Antibody variants against the YcgL domain protein CPS_3517

The target was the YcgL domain-containing protein CPS_3517 from Colwellia psychrerythraea.

Target sequence: MLCAIYKSARKAQTYLFVNKRDDFSSVPEGLMKTFGTPNLVTLINLATKDKLAMADLEKVKKNLIEKGFYLQLPPPQEDLLKEHKAAMAAEKEQGEL

Starting Fv, numbered sequentially along each chain: VH: QVQLVQSGAEVKKPGASVKVSCKASGYTFTLYDTHWVRQAPGQGLEWMGYIDDKTGEAKYHQNFKDRVTMTRDTSISTAYMELSRLRSDDTAVYYCARPMSIGVIPIGLDYWGQGTTVTVSS VL: DIVMSQSPSSLSASVGDRVTITCKSSQSVYNSYAGLNYLAWYQQKPGKSPKLLIYWASVRESGVPDRFSGSGSGTDFTLTISSLQPEDFATYYCQQLLRGLTFGQGTKLEIK

Predicted structure:
């Protein structure tokens, strides 16, 4: 399973994964506008990977299969640990939503 | 094809407990949580909580946390919701539902079970 | 909890009509980390489970006809059906996903 990884020119440490190079048809139009110009970082074969450095491999695969894209946001830069714990408590009430 | 199939209707007396099952198929059960939502007759939807189907950790809405237990059995891809000390106002249809997200960003509940009617009457 | 208030509670309309349903939240459902409003719309027909229509306020779920559209931001949101079809008579719910999950009370859309 090949995918293409793009970096956002507008949002720091923001990456977009799609199933096919230069095909953003599965990405909501408003999200593409906010993401800005996609700058290709690499092509990877997910089938040959055991894990990814910045993302959960199985969740990336799930999003690519179910929705046709995956979006990786940066960790919160200010009070990273504090904000992460608060967000995880709220997300655990919602599950993986 | 994604499917959530729930156990059949239940009639209970006040003070009893009910356990509803939700069998998942067509997706990797441990990659998604299972949410539980109920709907009293003629009323809207009320979120009860969720279970992480991989770890078995659950979170409950404050209104239910004293009386609800959510569990799962990963070997048969089945989630369970048990509600104890039933009251007549617990009469409702109980749904299980699968959440969808992009990474950590929630989308919504994209697949729902058919619902289980629980009637609590004296 | 974030309270979700829908209006109207019920609505009568004819096939071909343009219909709008509003949803107000007691506090903003915008998540600045993601840059998105965590708001979904569901359709529920009698005796059936809900069906996801719209997420992130304006994105149609796969298989949802393009006559359905969502708009709004922050606390004020609208679901629009541009040309009502016979199969669209149902109850519609909004839902916030920012802090817990809270549904609006529903809007019942009936045939006139």
């Amino acid at each position: 399973m090949l995918c293409a990884i793009y970096k956002s020119a507008r949002k720091a440490q923001t990456y977009l994964f799609v199933n096919k190079r230069d095909d953003f048809s599965s990405v909501p139009e408003g999200l593409m506008k906010t993401f800005g110009t996609p700058n290709l970082v690499t092509l990877i074969n997910l089938a040959t990977k055991d894990k990814l450095a910045m993302a959960d491999l199985e969740k990336v695969k799930k999003n690519l299969i179910e929705k046709g894209f995956y979006l990786q946001l940066p960790p919160p830069q200010e009070d990273l640990l504090k904000e992460h714990k608060a967000a995880m408590a709220a997300e655990k009430e919602q599950g993986e939503l | 094809q994604v499917q959530l199939v729930q156990s059949g209707a239940e009639v209970k007396k006040p003070g009893a407990s009910v356990k509803v099952s939700c069998k998942a198929s067509g997706y990797t059960f441990t990659l998604y949580d299972t949410h539980w939502v109920r709907q009293a007759p003629g009323q809207g939807l009320e979120w009860m909580g969720y279970i992480d189907d991989k770890t078995g950790e659950a979170k409950y809405h404050q209104n239910f946390k004293d009386r609800v237990t959510m569990t799962r059995d990963t070997s048969i891809s089945t989630a369970y919701m048990e509600l104890s000390r039933l009251r007549s106002d617990d009469t409702a249809v109980y749904y299980c539902a699968r959440p969808m997200s992009i990474g950590v960003i929630p989308i919504g509940l994209d697949y729902w079970g058919q619902g289980t009617t629980v009637t609590v009457s004296s | 909890d974030i309270v979700m208030s829908q209006s109207p509670s019920s609505l009568s309309a004819s096939v071909g009509d343009r219909v709008t349903i509003t949803c107000k939240s007691s506090q903003s459902v915008y998540n600045s980390y993601a840059g998105l409003n965590y708001l979904a719309w569901y359709q529920q027909k009698p005796g059936k489970s809900p069906k996801l229509l719209i997420y992130w306020a304006s994105v149609r779920e796969s298989g949802v006809p393009d006559r359905f559209s969502g708009s709004g931001s922050g606390t004020d949101f609208t679901l629009t059906i541009s040309s009502l079809q016979p199969e669209d008579f149902a109850t519609y719910y909004c839902q916030q996903l920012l802090r817990g999950l809270t549904f609006g009370q529903g809007t019942k859309l009936e045939i006139k």

All structures and binding outcomes described here were predicted by computation, not measured.

Variant 1. Light R99N replaced a CDR-L3 arginine that had no lasting target contact. The substitution was predicted to be neutral, and the starting design remained the template. The asparagine met target Ala90 and hydrogen-bonded to Gln94, but these contacts near the target's C-terminus brought no net gain.

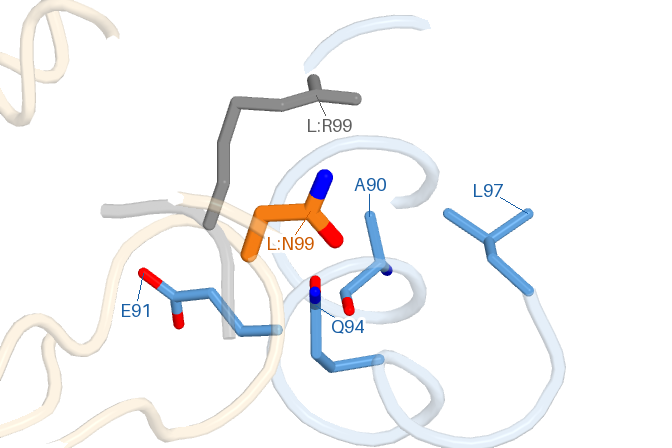
Light R99N near target Ala90 and Gln94, with the old side chain gray, the new one orange and target residues blue. Throughout, dashed lines are the polar contacts of just the one model drawn; the text goes by what most predictions agree on, which may be fewer bonds.

Variant 2. Light Y33R+L101I changed a CDR-L1 tyrosine that lay against target Leu73 and Pro76 and bonded to the Pro74 backbone, plus a leucine without a regular partner. Predicted affinity was about the same, and neither was kept. Arg33 preserved the bond and the Pro76 contact, suggesting it could stand in for tyrosine, while Ile101 reached target Leu97.

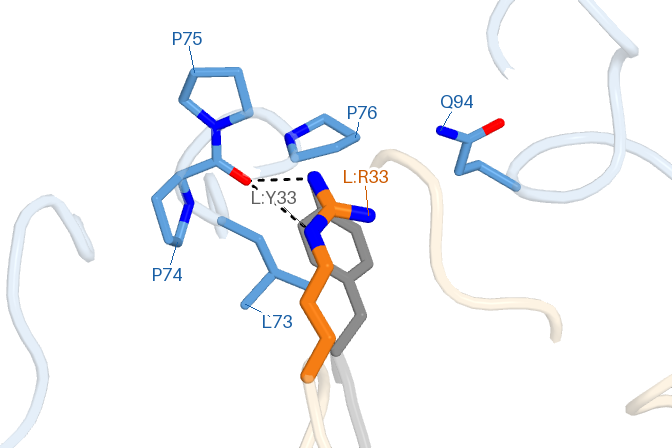
Light Y33R beside target Leu73, Pro74 and Pro76.

Variant 3. Heavy V104N+P106Y and light L97S altered three residues lacking stable target contacts. The set was expected to hurt and was dropped. Heavy Asn104 hydrogen-bonded to target Leu71, Leu73 and Glu93, and heavy Tyr106 met target Ala86. The antibody sat differently, so these contacts may have come at the cost of a better arrangement.

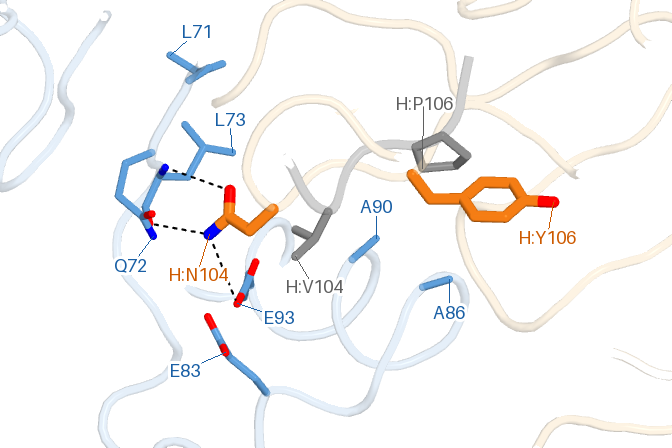
Heavy V104N+P106Y with target Leu71, Leu73, Ala86 and Glu93.

Variant 4. Heavy G103L+V104R came with light L101N. Of the old residues, only Gly103 in CDR-H3 engaged the target, through a backbone hydrogen bond to Asn63. Predicted affinity was far lower, and the template stood. No reliable binding arrangement emerged; crowding at the glycine was one possible cause among the three changes.

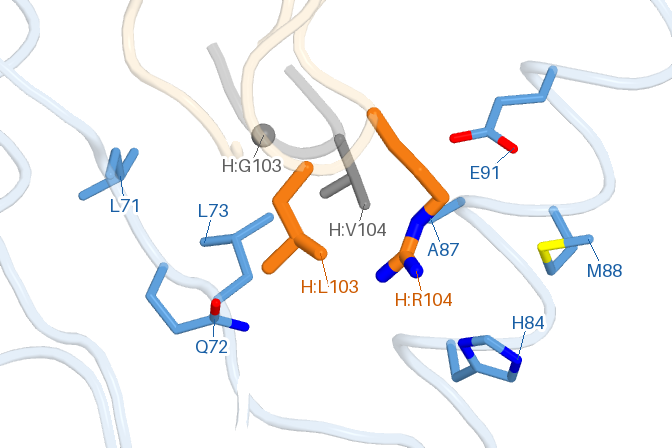
Heavy G103L+V104R with target Leu71, Leu73 and Met88.

Variant 5. Heavy D33F+P99V replaced two residues that did not consistently reach the target. The pair was predicted to be harmless but no better, and was set aside. Both new side chains met the target's last residue, Leu97, which may be too mobile to serve as an anchor.

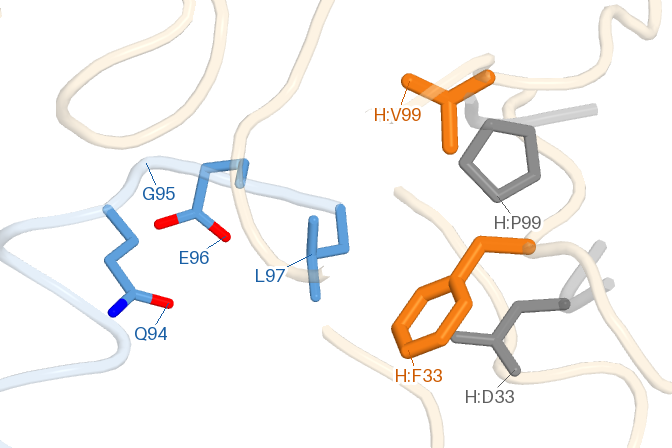
Heavy D33F+P99V near target Glu96 and Leu97.

Variant 6. Heavy V104T+I105M changed a valine with no settled partner and an isoleucine resting on target Leu73. Predicted affinity hardly moved, leaving the template unchanged. Thr104 stayed free and Met105 touched both target Leu71 and Leu73, suggesting that this hydrophobic patch accepted more than one shape.

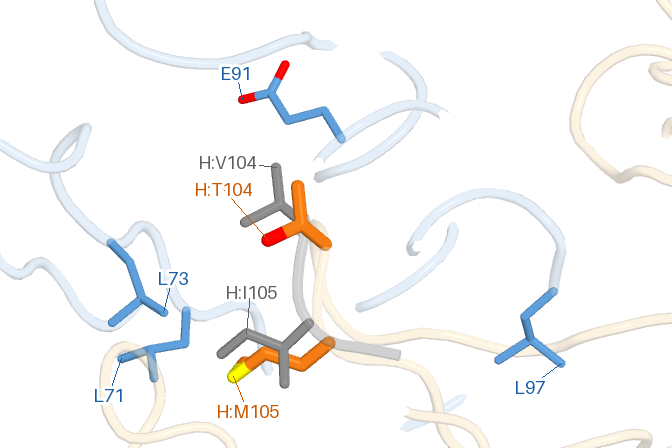
Heavy V104T+I105M beside target Leu71 and Leu73.

Variant 7. Heavy M100Q replaced a CDR-H3 methionine lying against target Glu66 and Lys67. It was predicted to be beneficial and became the template. Glutamine kept the Lys67 contact and hydrogen-bonded to target Lys62 and Glu66, although heavy Leu31 lost its backbone bond to Lys62. An amide that both donates and accepts hydrogen bonds probably suited this charged helix better than a nonpolar chain of similar length.

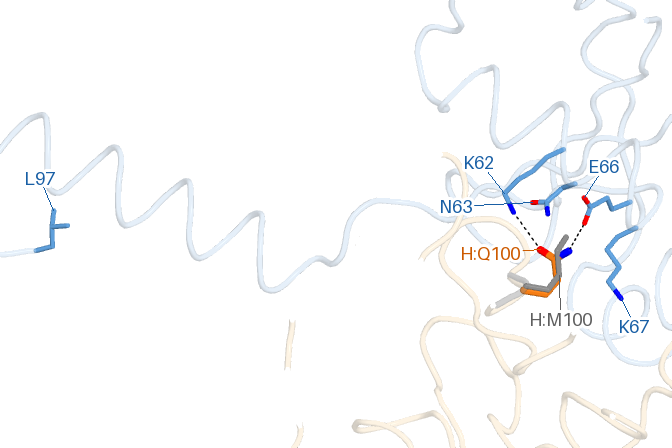
Heavy M100Q with target Lys62, Glu66 and Lys67.

Variant 8. Heavy I107L was paired with light Y33R. The isoleucine grazed target Lys67, while the tyrosine contacted target Leu73 and Pro74 and hydrogen-bonded to Lys11 and Pro74. The pair was expected to help slightly and was carried forward. Heavy Leu107 still only grazed Lys67; light Arg33 lay along Leu73 and Pro76 and kept the Pro74 backbone bond. The contacts did not show which substitution mattered.

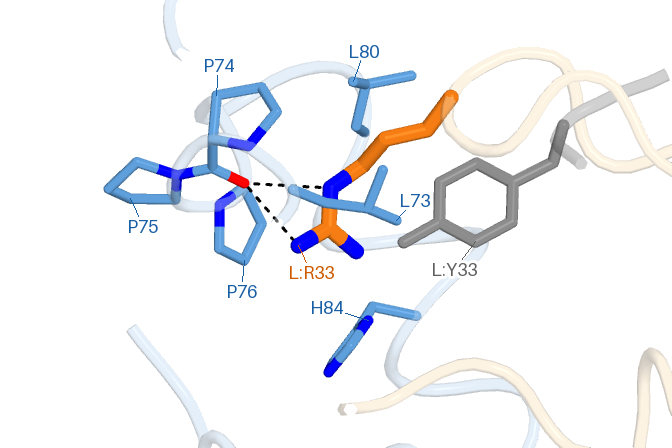
Light Y33R along target Leu73 to Pro76.

Variant 9. Heavy Y50Q and light R33V+V59I replaced an unengaged tyrosine, the arginine on the target's Leu73 to Pro76 loop, and a CDR-L2 valine touching target Pro28. With lower predicted affinity, the variant was discarded. Light Val33 touched the loop without bonding to Pro74, and light Ile59 stayed on Pro28. Heavy Arg98 lost its salt bridge to target Glu66 and heavy Gln100 its bond to Lys62, so several polar losses may have contributed.

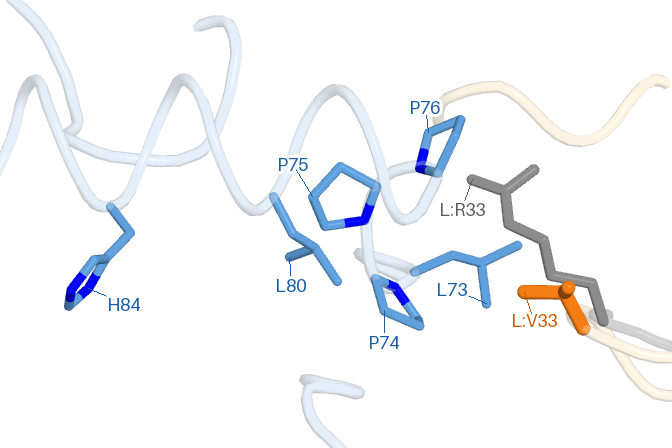
Light R33V beside target Leu73 and Pro74.

Variant 10. Heavy V104Y and light R99M changed a valine that brushed target Leu73 and Gln94 and an arginine with no stable contact. The combination was predicted to be deleterious and was not retained. Tyr104 formed a backbone bond with target Gly95, and Met99 skimmed target Ala90 and Gln94. Light Arg33 left target Leu73, perhaps a poor trade for C-terminal contacts.

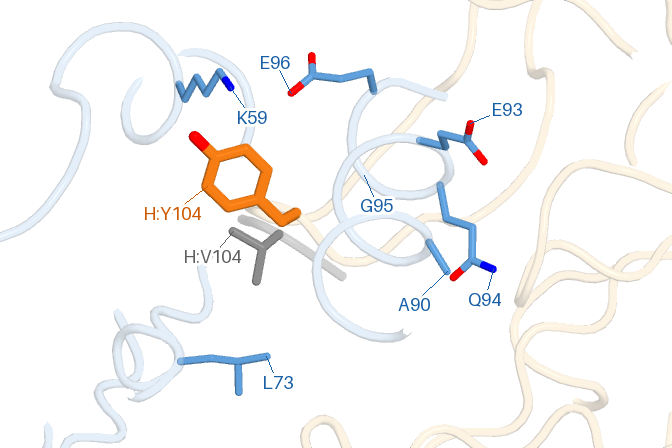
Heavy V104Y with target Leu73, Gln94 and Gly95.

Variant 11. Light L98Y+R99N altered neighboring CDR-L3 residues, neither in regular contact with the target. The predicted effect was neutral, so the template stayed. Neither new residue found a partner. Heavy Arg98 lost its bridge to target Glu66, suggesting that this loss need not be costly.

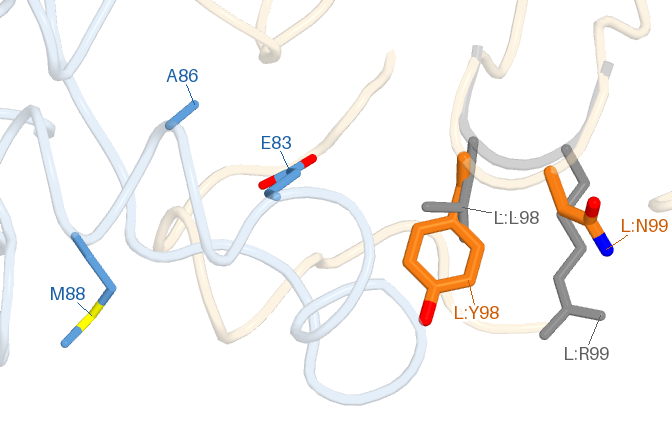
Light L98Y+R99N with target Glu83, Ala86 and Met88.

Variant 12. Heavy Q100L+S101M+G103S replaced the glutamine bonded to target Lys62 and Glu66 and two residues whose backbones bonded to target Asn63. This was predicted to be severely harmful and was rejected. The antibody could not be placed with confidence. Losing the amide or crowding the loop could each have disrupted its fit against the helix.

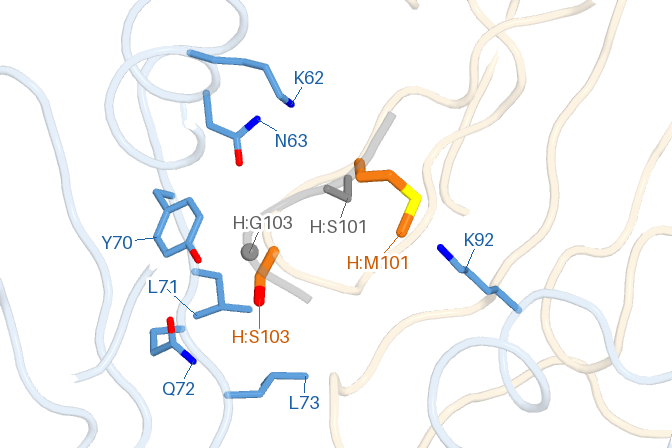
Heavy S101M+G103S with target Lys62, Asn63 and Tyr70.

Variant 13. Heavy G103F changed only the glycine whose backbone bonded to target Asn63. Predicted affinity fell sharply, and glycine was retained. The modelled complex was again unreliable, this time through a single substitution. Together with the leucine and serine variants, this suggested that the loop needed glycine's small size or backbone freedom.

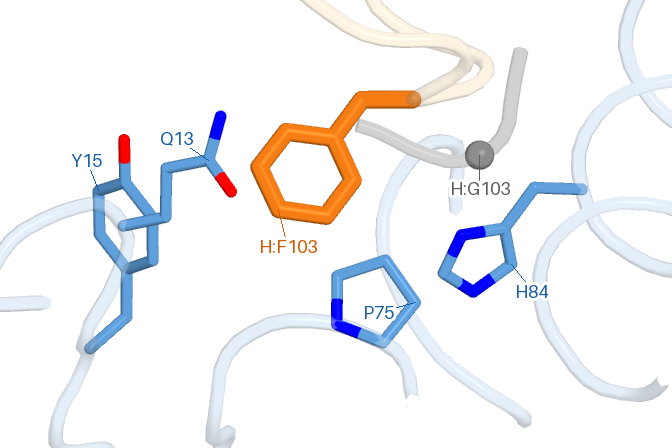
Heavy G103F, with the template overlaid on the variant's pose, near target Gln13, Tyr15 and Pro75.

Variant 14. Light V59I, now alone, lengthened the valine against target Pro28. It was expected to hurt, and valine stayed. Isoleucine still touched Pro28, but the antibody shifted and heavy Arg98 lost its bridge to target Glu66, as in variant 9. The extra carbon may have disturbed a close fit, though the contacts gave no firm explanation.

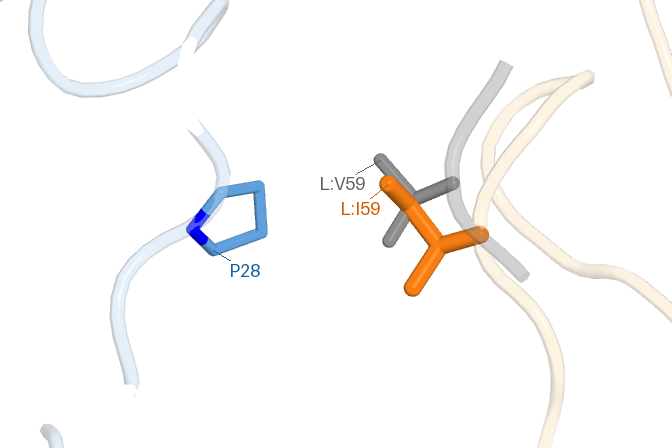
Light V59I beside target Pro28.

Variant 15. Heavy P99L and light R99N replaced two residues without persistent target contacts. Predicted affinity was higher, and both entered the template. Neither new side chain engaged the target, so contacts did not explain the gain. Since light R99N had been neutral earlier, removing proline may have let CDR-H3 settle better, but heavy P99L was never tested alone and the variant with heavy P99V had been neutral.

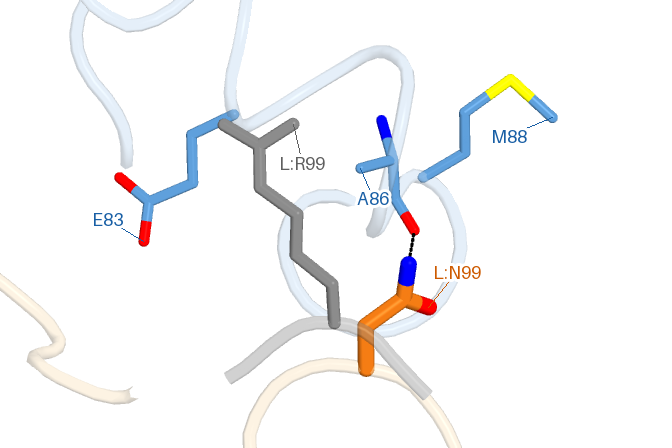
Light R99N with target Glu83, Ala86 and Met88.

Variant 16. Heavy V104L and light Y55Q changed a valine in faint contact with target Leu73 and a framework tyrosine at the edge of target Lys67. The pair was predicted to be harmful and was dropped. Leu104 reached target Glu93, while Gln55 remained marginal. Heavy Asp53 and Arg98 lost their bridges to target Lys59 and Glu66, and heavy Ile105 left Leu73, which together probably outweighed the new C-terminal contacts.

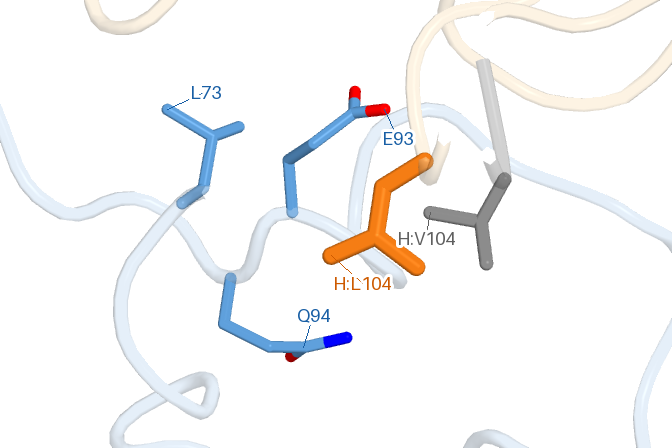
Heavy V104L with target Leu73 and Glu93.

Variant 17. Heavy L31D replaced a CDR-H1 leucine nestled against target Glu58, Lys59 and Lys62. It was expected to hurt greatly, and leucine was kept. No dependable complex was obtained. Despite the nearby lysines, aspartate probably could not replace packing against their nonpolar stems, and Glu58 may have repelled it.

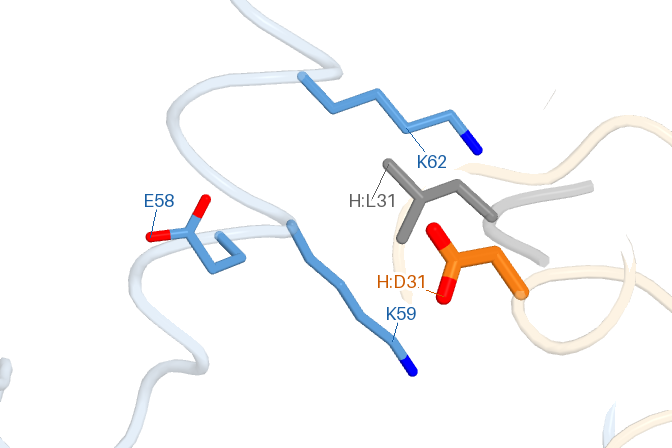
Heavy L31D with target Glu58, Lys59 and Lys62.

Variant 18. Heavy T55S+V104T+I105V changed an unengaged CDR-H2 threonine, the valine grazing target Leu73, and the isoleucine on target Leu71 and Leu73. The set was predicted to be slightly helpful and was adopted. Val105 kept the Leu73 contact, Thr104 only brushed it, and Ser55 stayed free. Light Gly35 gained a backbone bond to target Thr34 and light Leu36 met target Leu31, so repositioning may explain the small gain.

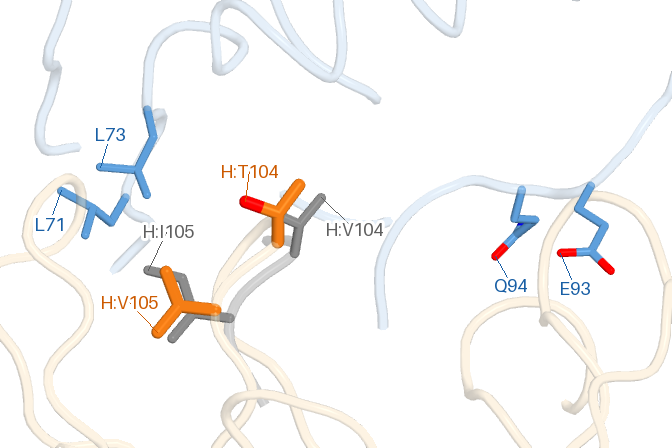
Heavy V104T+I105V beside target Leu71 and Leu73.

Variant 18 was the best design overall, with far higher predicted affinity than the start. It carried heavy T55S+P99L+M100Q+V104T+I105V+I107L and light Y33R+R99N.

Final sequence: VH: QVQLVQSGAEVKKPGASVKVSCKASGYTFTLYDTHWVRQAPGQGLEWMGYIDDKSGEAKYHQNFKDRVTMTRDTSISTAYMELSRLRSDDTAVYYCARLQSIGTVPLGLDYWGQGTTVTVSS VL: DIVMSQSPSSLSASVGDRVTITCKSSQSVYNSRAGLNYLAWYQQKPGKSPKLLIYWASVRESGVPDRFSGSGSGTDFTLTISSLQPEDFATYYCQQLLNGLTFGQGTKLEIK

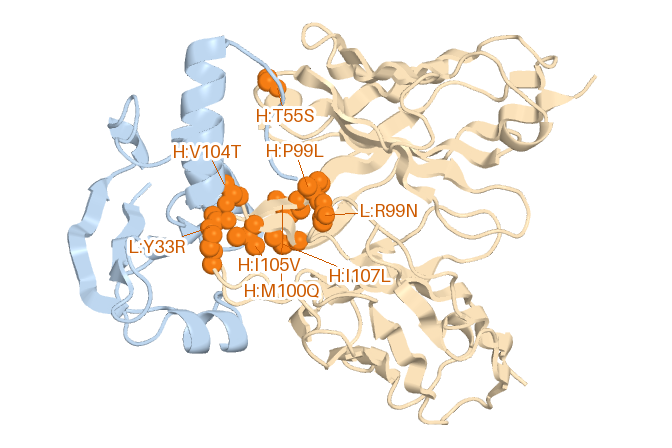
The final complex, with the target pale blue, the binder pale orange and side chains that differ from the start as orange spheres.

The predictions favored a binder anchored on the target's charged helix from Glu58 to Lys67. The clearest preferences were on the heavy chain: a hydrogen-bonding glutamine at 100, glycine at 103 and nonpolar leucine at 31. The backbones of heavy Ser101 and Gly103 held target Asn63, while heavy Ile102, never varied, lay against the helix and target Phe69, Tyr70 and Leu71. Heavy Asp53, heavy Arg98 and light Glu61, also unvaried, supplied opposite charges for target Lys59, Glu66 and Lys67.

Around that core, the models favored a small residue at heavy 104, a hydrophobic one at heavy 105 for target Leu73, and arginine or tyrosine at light 33 to bond with the target's Pro74 backbone. Light Trp56 and Val59 covered target Pro28. The predictions argued against a side chain at heavy 103, aspartate at heavy 31 and isoleucine at light 59. Every variant with a larger residue at heavy 104 also fared worse, though always alongside other substitutions. Extra contacts with the target's C-terminal stretch appeared readily but were no reliable route to higher predicted affinity.